# Designing an antibody against a biotin carboxyl carrier domain

The target is a bacterial protein containing a biotin carboxyl carrier domain, and the binder is an antibody Fv, made of paired heavy-chain and light-chain variable domains.

Target sequence: MVGTFYRRPAPDRPPFVEIGQDVGPDDAVCLVEVMKLFNTIVAGQAGRIVEICVEDATPVAVGQVLVRIDPAD

Starting antibody: VH: QVQLQQPGAELVMPGASVKLSCKASGYDFTIYTMHWVKQRPGEGLEWIGEIFPFIGKTNDNQKFKGKATLTVDKSSSTAYMQLSSLTSEDSAVYYCARNAPSIYPSNALGYWGQGTSVTVSS VL: DIQMTQSPSSLSASLGGKVTITCKASQDILNFLAWYQHKPGKGPRLLIHYADILQPGIPSRFSGSGSGRDYSFSISNLEPVDIATYYCLQNFSPGTFGAGTKLELK

Computed backbone of the complex, before any changes:
């Protein structure tokens, strides 16, 4: 385990993204906490969210896929 | 575009406190960590800590515990660092920096202010 | 605390040449390492993150490599604009800069 995945910026807030949502490259999609350091993860490309691969507040490993994006075009 | 604006200089007396500001624009201030970095004259860079503005959670270098206090004002998109009980060792340039946009949890510092020069003198 | 040992502390090199700077961590940092360029009077500039990923807009003559505890940074085809001090930063937990490497051109 290298960190903790969060779908949302706080427990009582809506997720950053939902399945079916269109995103641009710099849109936030999740938060990963590594050794108490928060990292806001962006989509990295334009497209549509098709899968959220990790449940909120669960451990993740190096290289683990967090979300899947169907590219624009 | 992402900009981090810092005052150029602060002159302060030993034993006093100073509150340094970093005004952010061009992005959603609340969901990216803000970091603070110190550089004394002729020395390297030193990480002070970070704050996640949405919830106000901080993660600080143990060396600066009791010296530096990180806060934010979300309504003005401004991060603050208060330095207390100032001594000549606190004379330095202080930078604020925000995470680069990334698909990796690298916490790399992609956007930097130009720094505030703090001079502690009697 | 994770200590970063950056070597060398200074370099002199010729235009068009290549230099290599290393950073060694006191423990495995899982590629959570970035390289920065710092010129006097300006804020630092992020060059490489996650050990080997080049930032957009940074020339490909800059490169990074390494894993575990051992990381390297290289500049090929040196240009006058590369005169600067270079730092590594581990941000695995909590952040620690290397001591820096001052690059001068002959």
């Amino acid at each position: 385990m290298v960190g903790t995945f969060y779908r949302r910026p706080a427990p009582d807030r809506p997720p950053f993204v939902e399945i079916g949502q269109d995103v641009g490259p710099d849109d936030a999609v999740c938060l990963v906490e590594v050794m108490k350091l928060f990292n806001t993860i962006v989509a990295g490309q334009a497209g549509r969210i098709v899968e959220i691969c990790v449940e909120d507040a669960t451990p993740v490993a190096v290289g683990q896929v967090l979300v899947r994006i169907d590219p624009a075009d | 575009q992402v900009q981090l604006q810092q005052p150029g200089a602060e002159l302060v007396m030993p034993g006093a406190s100073v509150k340094l500001s970093c005004k952010a624009s061009g992005y959603d201030f609340t969901i990216y960590t803000m970091h603070w970095v110190k550089q004394r004259p002729g020395e390297g860079l030193e990480w002070i800590g970070e704050i996640f503005p949405f919830i106000g959670k901080t993660n600080d270098n143990q060396k600066f515990k009791g010296k530096a206090t990180l806060t934010v004002d979300k309504s003005s998109s401004t991060a603050y660092m208060q330095l207390s009980s100032l001594t000549s060792e606190d004379s330095a340039v202080y930078y604020c920096a925000r995470n680069a946009p990334s698909i990796y949890p690298s916490n790399a510092l992609g956007y930097w202010g130009q720094g505030t020069s703090v001079t502690v003198s009697s | 605390d994770i200590q970063m040992t950056q070597s060398p502390s200074s370099l002199s090199a010729s235009l068009g040449g290549k230099v290599t700077i290393t950073c060694k961590a006191s423990q495995d940092i899982l590629n959570f390492l970035a390289w920065y360029q710092h010129k006097p009077g300006k804020g630092p500039r992020l060059l490489i993150h996650y050990a080997d990923i080049l930032q957009p807009g940074i020339p490909s003559r800059f490169s990074g490599s390494g894993s575990g505890r051992d990381y390297s940074f290289s500049i090929s085809n040196l240009e006058p604009v590369d005169i600067a001090t270079y730092y590594c930063l581990q941000n695995f937990s909590p952040g620690t800069f290397g001591a820096g490497t001052k690059l001068e051109l002959k």

The site centers on the target's stretch from L31 to V42, where largely hydrophobic strands flank a turn containing M35 and K36. Target V2, P9, A10, R13, F16 and D26 lie around it. Residues are numbered sequentially along each chain, without a standard antibody scheme.

All structures here are computed, so every effect on binding is a prediction rather than a measurement. Each variant is compared with the working design, the best one found up to that point.

## Aromatic side chains at the interface

What happens when heavy-chain Y32L and F52T are made together? Predicted affinity falls sharply. In the starting design, Y32 in CDR-H1 rests against target T40, and F52 in CDR-H2 lies against target L31 and F38. The variant cannot be placed on the target with confidence, so its contacts are unknown. Removing both rings may cost too much packing surface, but the pair cannot show which loss matters.

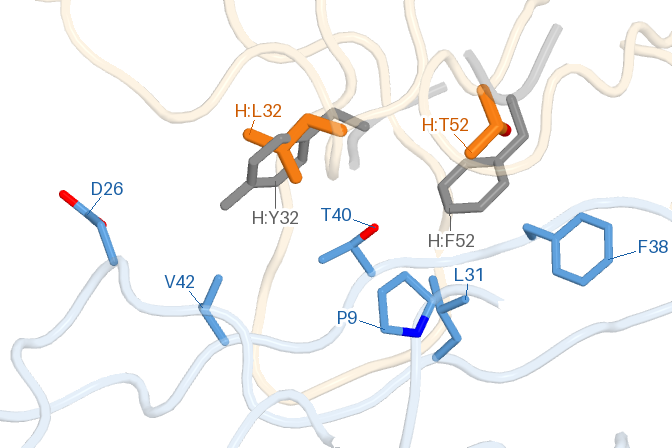
Heavy-chain Y32L and F52T near target L31, F38 and T40, with old side chains in gray, new ones in orange and target residues in blue. These views use one predicted model apiece and draw its polar contacts as dashes; the text goes by what most predictions agree on, which may be fewer bonds.

How does heavy-chain Y104F fare with light-chain F92W? The pair is predicted to bind better and becomes the working design. Position 104 in CDR-H3 only grazes target I41, with or without its hydroxyl. In CDR-L3, tryptophan meets the same target residues as phenylalanine, V34 and M35, and may cover them more fully. Heavy-chain N99 and S106 also gain hydrogen bonds to target T40 and N39, respectively, while heavy-chain N107 stops packing against N39. Neither substitution can take sole credit.

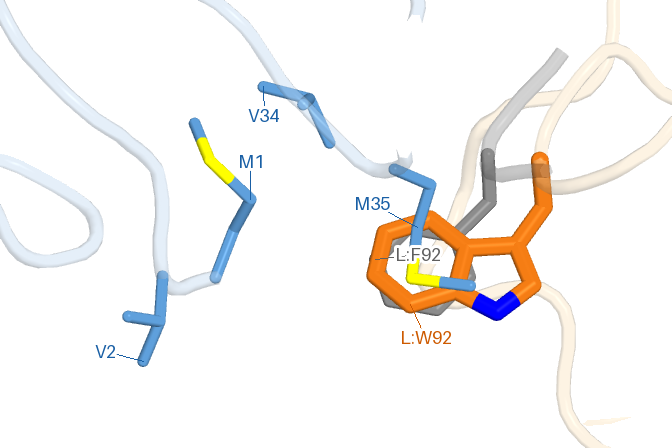
Light-chain F92W beside target V2, V34 and M35.

What does light-chain W92V do? The calculation disfavors it, and tryptophan stays. Valine still reaches target M35 but loses V34, and a new contact between light-chain S93 and target L37 does not compensate. This suggests that position 92 needs a broad side chain to span both hydrophobic residues.

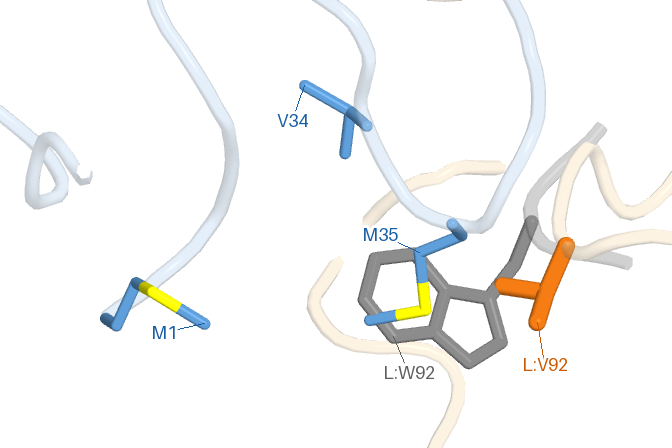
Light-chain W92V beside target V34 and M35.

What follows from combining heavy-chain I31V, F52L and F54Y? This variant is inferior by the score and is set aside. Valine at 31 preserves both the packing on target F16 and the backbone hydrogen bond to T40. However, leucine at 52 keeps target F38 without L31, and tyrosine at 54 keeps A10 and R13 without P9. Heavy-chain K57 also loses its salt bridge to target E33, although heavy-chain N107 gains a hydrogen bond to the V34 backbone. Thinner CDR-H2 packing is a plausible cause.

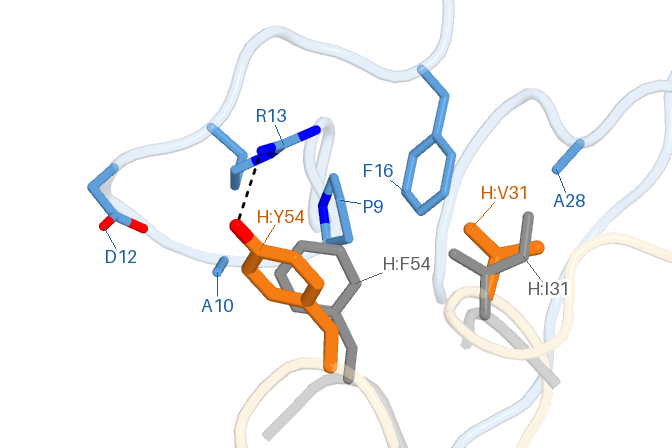
Heavy-chain I31V and F54Y near target P9, A10, R13 and F16.

## The heavy-chain loops along the target's strands

How does heavy-chain N59G affect the design? Predicted affinity is essentially unchanged, and asparagine is retained. In the working design, this CDR-H2 residue only brushes target M35, K36 and L37, and glycine makes no lasting contact. There is apparently little to lose here at this stage.

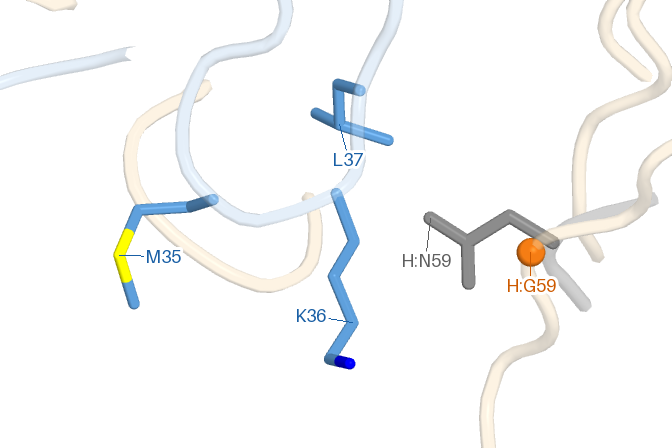
Heavy-chain N59G next to target M35, K36 and L37.

What about heavy-chain P105T, in CDR-H3? It is predicted to bind worse, so proline remains. Proline nestles among target V32, V34, N39 and I41, whereas threonine holds only V34 and N39. The hydrogen bond from heavy-chain N99 to the target T40 backbone disappears too. Proline's compact, nonpolar ring probably fits this patch while restraining the shape of the loop.

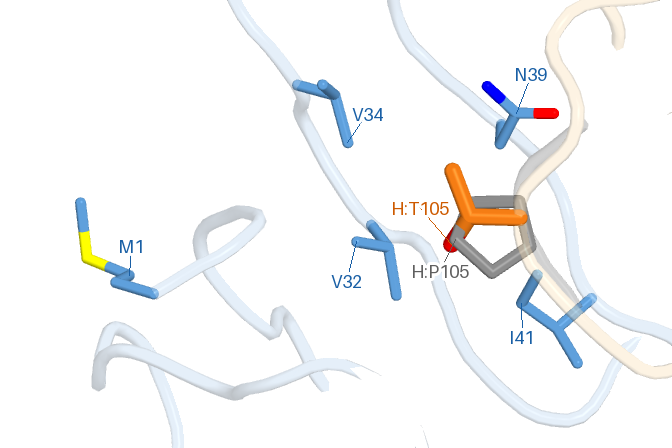
Heavy-chain P105T among target V32, V34, N39 and I41.

Where do heavy-chain F52W and F104Y lead? Predicted affinity falls, and neither is kept. Tryptophan retains target L31 and F38 and adds both packing on P9 and a hydrogen bond to its backbone, but the salt bridge between heavy-chain K57 and target E33 is lost. Position 104 still just skims target I41. The larger ring may disturb CDR-H2, or the restored hydroxyl may carry a cost. Either way, extra contacts at one position do not guarantee a better prediction.

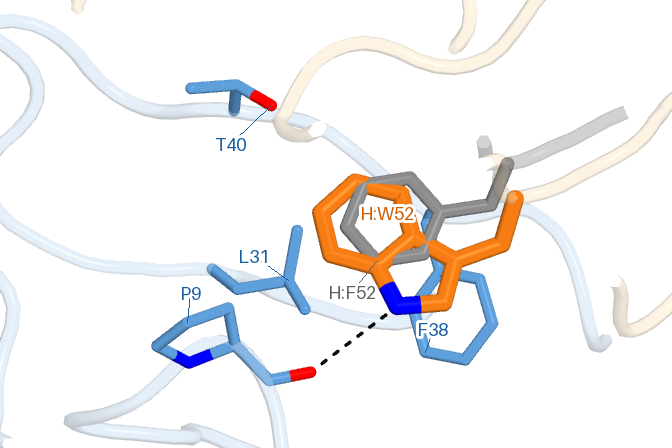
Heavy-chain F52W beside target P9, L31 and F38.

What does heavy-chain Y32L do alone? It is about level by the score and is not adopted. Leucine lies against target T40 as tyrosine does. Elsewhere, heavy-chain E50 gains a hydrogen bond to the target F38 backbone, while heavy-chain F52 and I55 pick up target P9 and A10, with no net benefit. Since Y32L is tolerated here, F52T becomes the likelier cause of the first variant's steep drop, although the background differs.

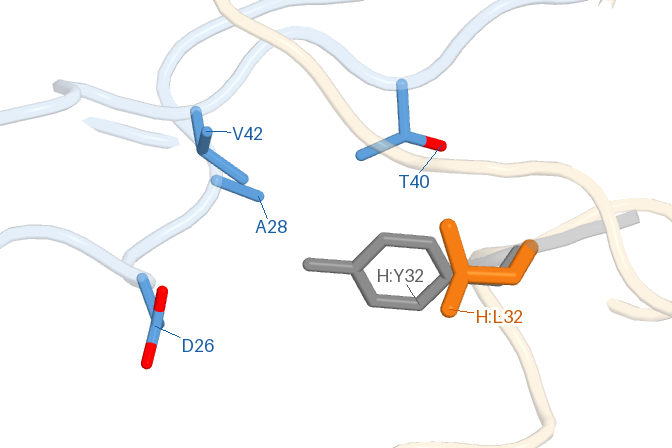
Heavy-chain Y32L near target D26, T40 and V42.

## CDR-H3 and the edges of the site

What comes of heavy-chain A100F? The calculation is indifferent, and alanine stays. Alanine is barely within reach of target T40, and the much larger phenylalanine finds no stable partner. Heavy-chain I55 gains contact with target A10, while heavy-chain N99 loses its bond to T40. The ring seems to lie away from the target, where its hydrophobic surface goes unused.

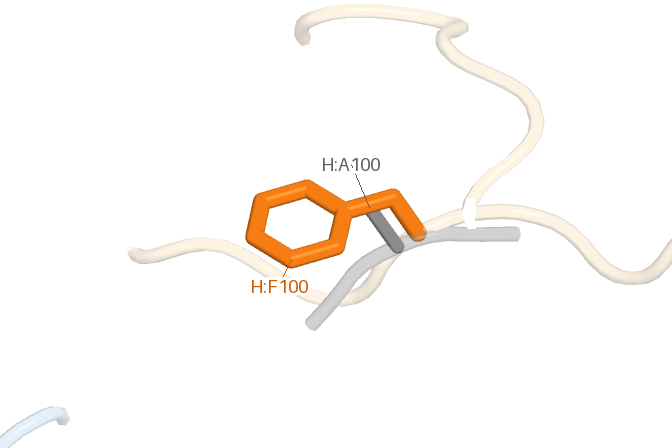
Heavy-chain A100F, with no target residue close enough to be drawn.

And heavy-chain I103Y? This substitution is disfavored by the calculation and dropped. Isoleucine lightly touches the target from I41 through G44. Tyrosine is just as loosely engaged and no longer reaches G44, and heavy-chain N99 again loses its bond to target T40. That bond also vanishes with A100F at no evident cost, so it is an incomplete explanation. A bulky ring may simply fit this edge poorly.

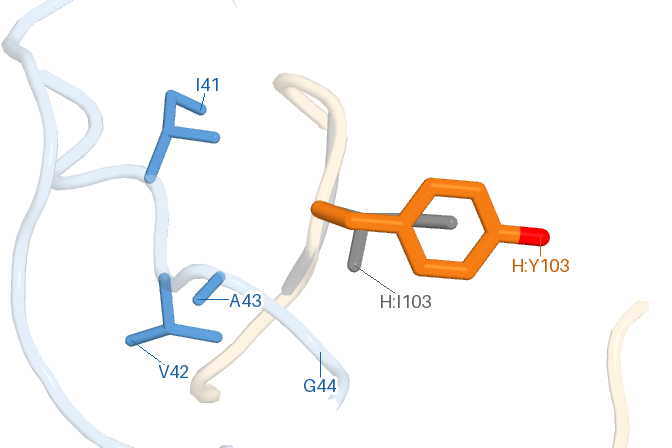
Heavy-chain I103Y alongside target I41, V42, A43 and G44.

How does heavy-chain F54Y perform with light-chain L30I? Predicted affinity holds steady, and the working design stays as it is. This time tyrosine keeps the ring's contacts with target P9, A10 and R13, and heavy-chain F52 and I55 add packing on P9 and A10. Light-chain position 30, in CDR-L1, has no persistent contact either way. The hydroxyl at 54 appears tolerable, which points toward the other substitutions in the earlier I31V, F52L and F54Y variant.

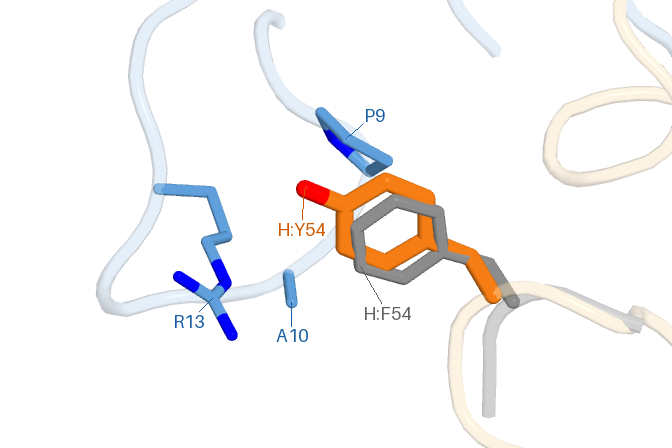
Heavy-chain F54Y against target P9, A10 and R13.

What happens when heavy-chain P101K and I103T join light-chain N91M? Predicted affinity rises, and all three are carried forward. Lysine keeps proline's contact with target V42 and extends to D26, forming a salt bridge. Threonine at 103 settles against V42, which isoleucine only grazes. In CDR-L3, methionine turns asparagine's faint contact with target L37 into hydrophobic packing. Each change makes chemical sense, but their shares cannot be separated. The gain comes despite the loss of the bond from heavy-chain N99 to target T40.

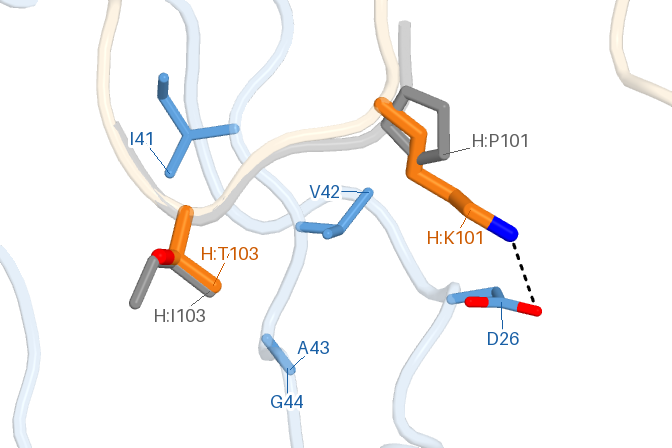
Heavy-chain I103T and P101K near target D26, I41 and V42.

## Around the target's central strand

What is the effect of heavy-chain T33A, in CDR-H1? It is superior by the score and enters the working design. Threonine presses against target F38, while alanine hardly touches it. Meanwhile, heavy-chain W47 in the framework regains packing on target L37, and heavy-chain E50 recovers its hydrogen bond to the F38 backbone. The smaller side chain may let this strand seat more comfortably, so giving up a direct contact can help its neighbors.

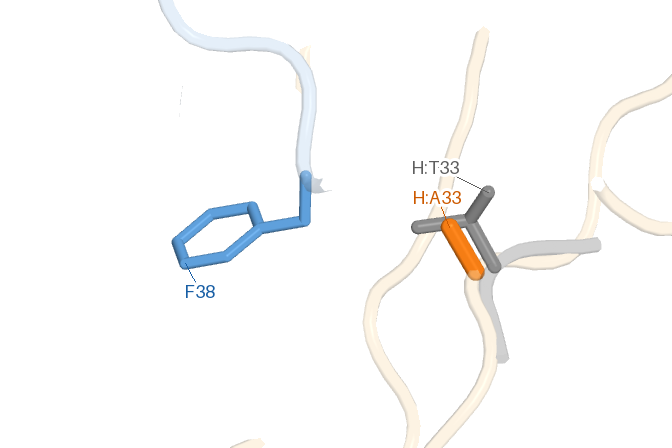
Heavy-chain T33A beside target F38.

How do heavy-chain F52L and F104L fare together with light-chain Y50Q? The variant is predicted to bind much worse and is discarded. Leucine at 52 again keeps target F38 but loses L31. Position 104 remains marginal to target I41, and light-chain position 50, in CDR-L2, loses a faint contact with target V62. The clearest change is at 52, as in the earlier F52L variant, but the other two rings could support the loops in ways that target contacts do not reveal.

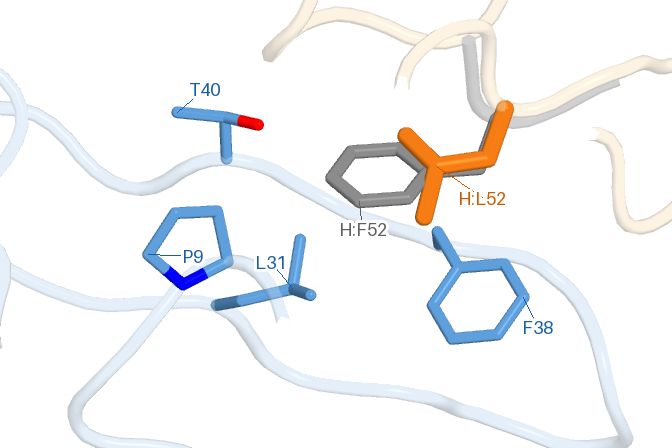
Heavy-chain F52L near target P9, L31 and F38.

What does heavy-chain N99H change? The calculation favors it, and histidine is carried forward. At this point, the CDR-H3 asparagine hydrogen-bonds to the target F38 backbone. Histidine instead both hydrogen-bonds to and packs against target N39. Heavy-chain N59 and N107 also gain bonds to the target backbone at M35 and V34, respectively. The benefit may come from a better arrangement of this whole polar network.

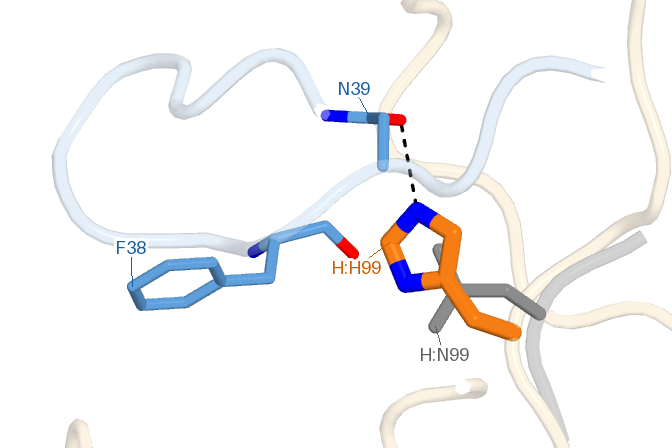
Heavy-chain N99H beside target F38 and N39.

What results from pairing heavy-chain P105L with light-chain W92F? Predicted affinity falls steeply, and both are rejected. Leucine holds target V32 but gives up V34, N39 and I41. Phenylalanine only skims target V2, V34 and M35, which tryptophan packs against here. Heavy-chain S106 and N107 also lose their hydrogen bonds to target N39 and V34, respectively. Both sides of the V34 patch seem to loosen, in keeping with the single substitutions tried at these positions.

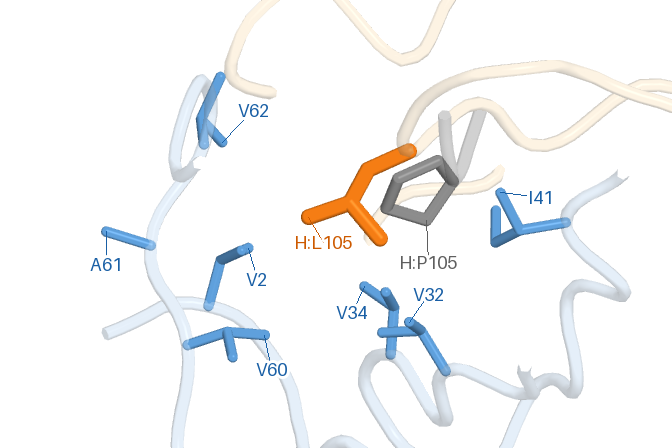
Heavy-chain P105L near target V2, V32, V34 and I41.

What about heavy-chain K101R with T103H? The pair is predicted to bind worse and is not kept. Arginine preserves the salt bridge to target D26 but loses V42. Histidine also gives up close packing on V42, merely brushing I41 through G44. Keeping the charge is evidently not enough in this pair, and the result echoes the earlier trial of a ring at 103.

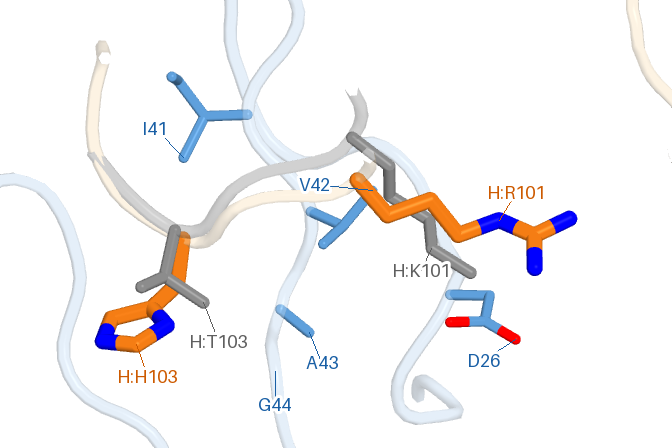
Heavy-chain K101R and T103H near target D26, I41 and V42.

How do heavy-chain M34S and H99D work together? Predicted affinity rises, and both join the working design. Aspartate trades histidine's contacts with target N39 for a hydrogen bond to the T40 backbone, presumably accepting it from the amide. Position 34 in CDR-H1 has no lasting target contact before or after, so any effect is probably indirect. Heavy-chain I31 gains target P9, heavy-chain I55 takes over from K57 against target F38, and heavy-chain T58 bonds to the target K36 backbone. The gain cannot be assigned to either substitution alone.

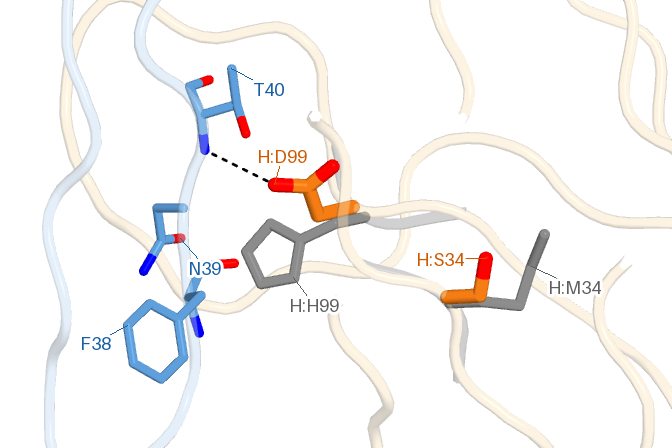
Heavy-chain H99D and M34S, shown with target F38, N39 and T40.

## The assembled interface

That variant is the best overall. It has a confidently modeled interface and is predicted to bind far better than the starting antibody. It carries heavy-chain T33A, M34S, N99D, P101K, I103T and Y104F, together with light-chain N91M and F92W.

Final antibody: VH: QVQLQQPGAELVMPGASVKLSCKASGYDFTIYASHWVKQRPGEGLEWIGEIFPFIGKTNDNQKFKGKATLTVDKSSSTAYMQLSSLTSEDSAVYYCARDAKSTFPSNALGYWGQGTSVTVSS VL: DIQMTQSPSSLSASLGGKVTITCKASQDILNFLAWYQHKPGKGPRLLIHYADILQPGIPSRFSGSGSGRDYSFSISNLEPVDIATYYCLQMWSPGTFGAGTKLELK

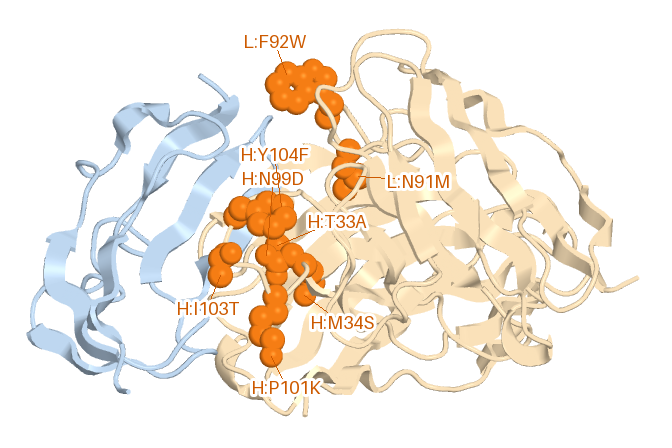
The whole final complex, with the target in pale blue, the binder in pale orange and side chains that differ from the start as orange spheres.

## What this target wants

The predictions favor close hydrophobic packing around the target's L31 to V42 stretch. Heavy-chain P105 and light-chain W92 flank target V34, and replacing either is disfavored. Heavy-chain F52 covers target L31 and F38, and every variant that changes it is predicted to bind worse, although none changes it alone. Heavy-chain W47 and light-chain M91 meet target L37, while heavy-chain I31 and an aromatic ring at 54 cover the edge around P9. Beside target F38, a small alanine is preferred at heavy-chain 33.

Polar groups anchor this packing, often through the target's backbone. The favored design uses heavy-chain E50, T58, N59, S102, S106 and N107, along with a hydrogen-bonding side chain at 99, where aspartate is paired with serine at 34. At the rim, it has heavy-chain K101 reaching both target D26 and V42, with a compact threonine at 103.

The predictions discourage rings at heavy-chain 103, smaller side chains at light-chain 92, and replacements for heavy-chain F52 or P105. They show no benefit from bulk that finds no partner, as at heavy-chain 100.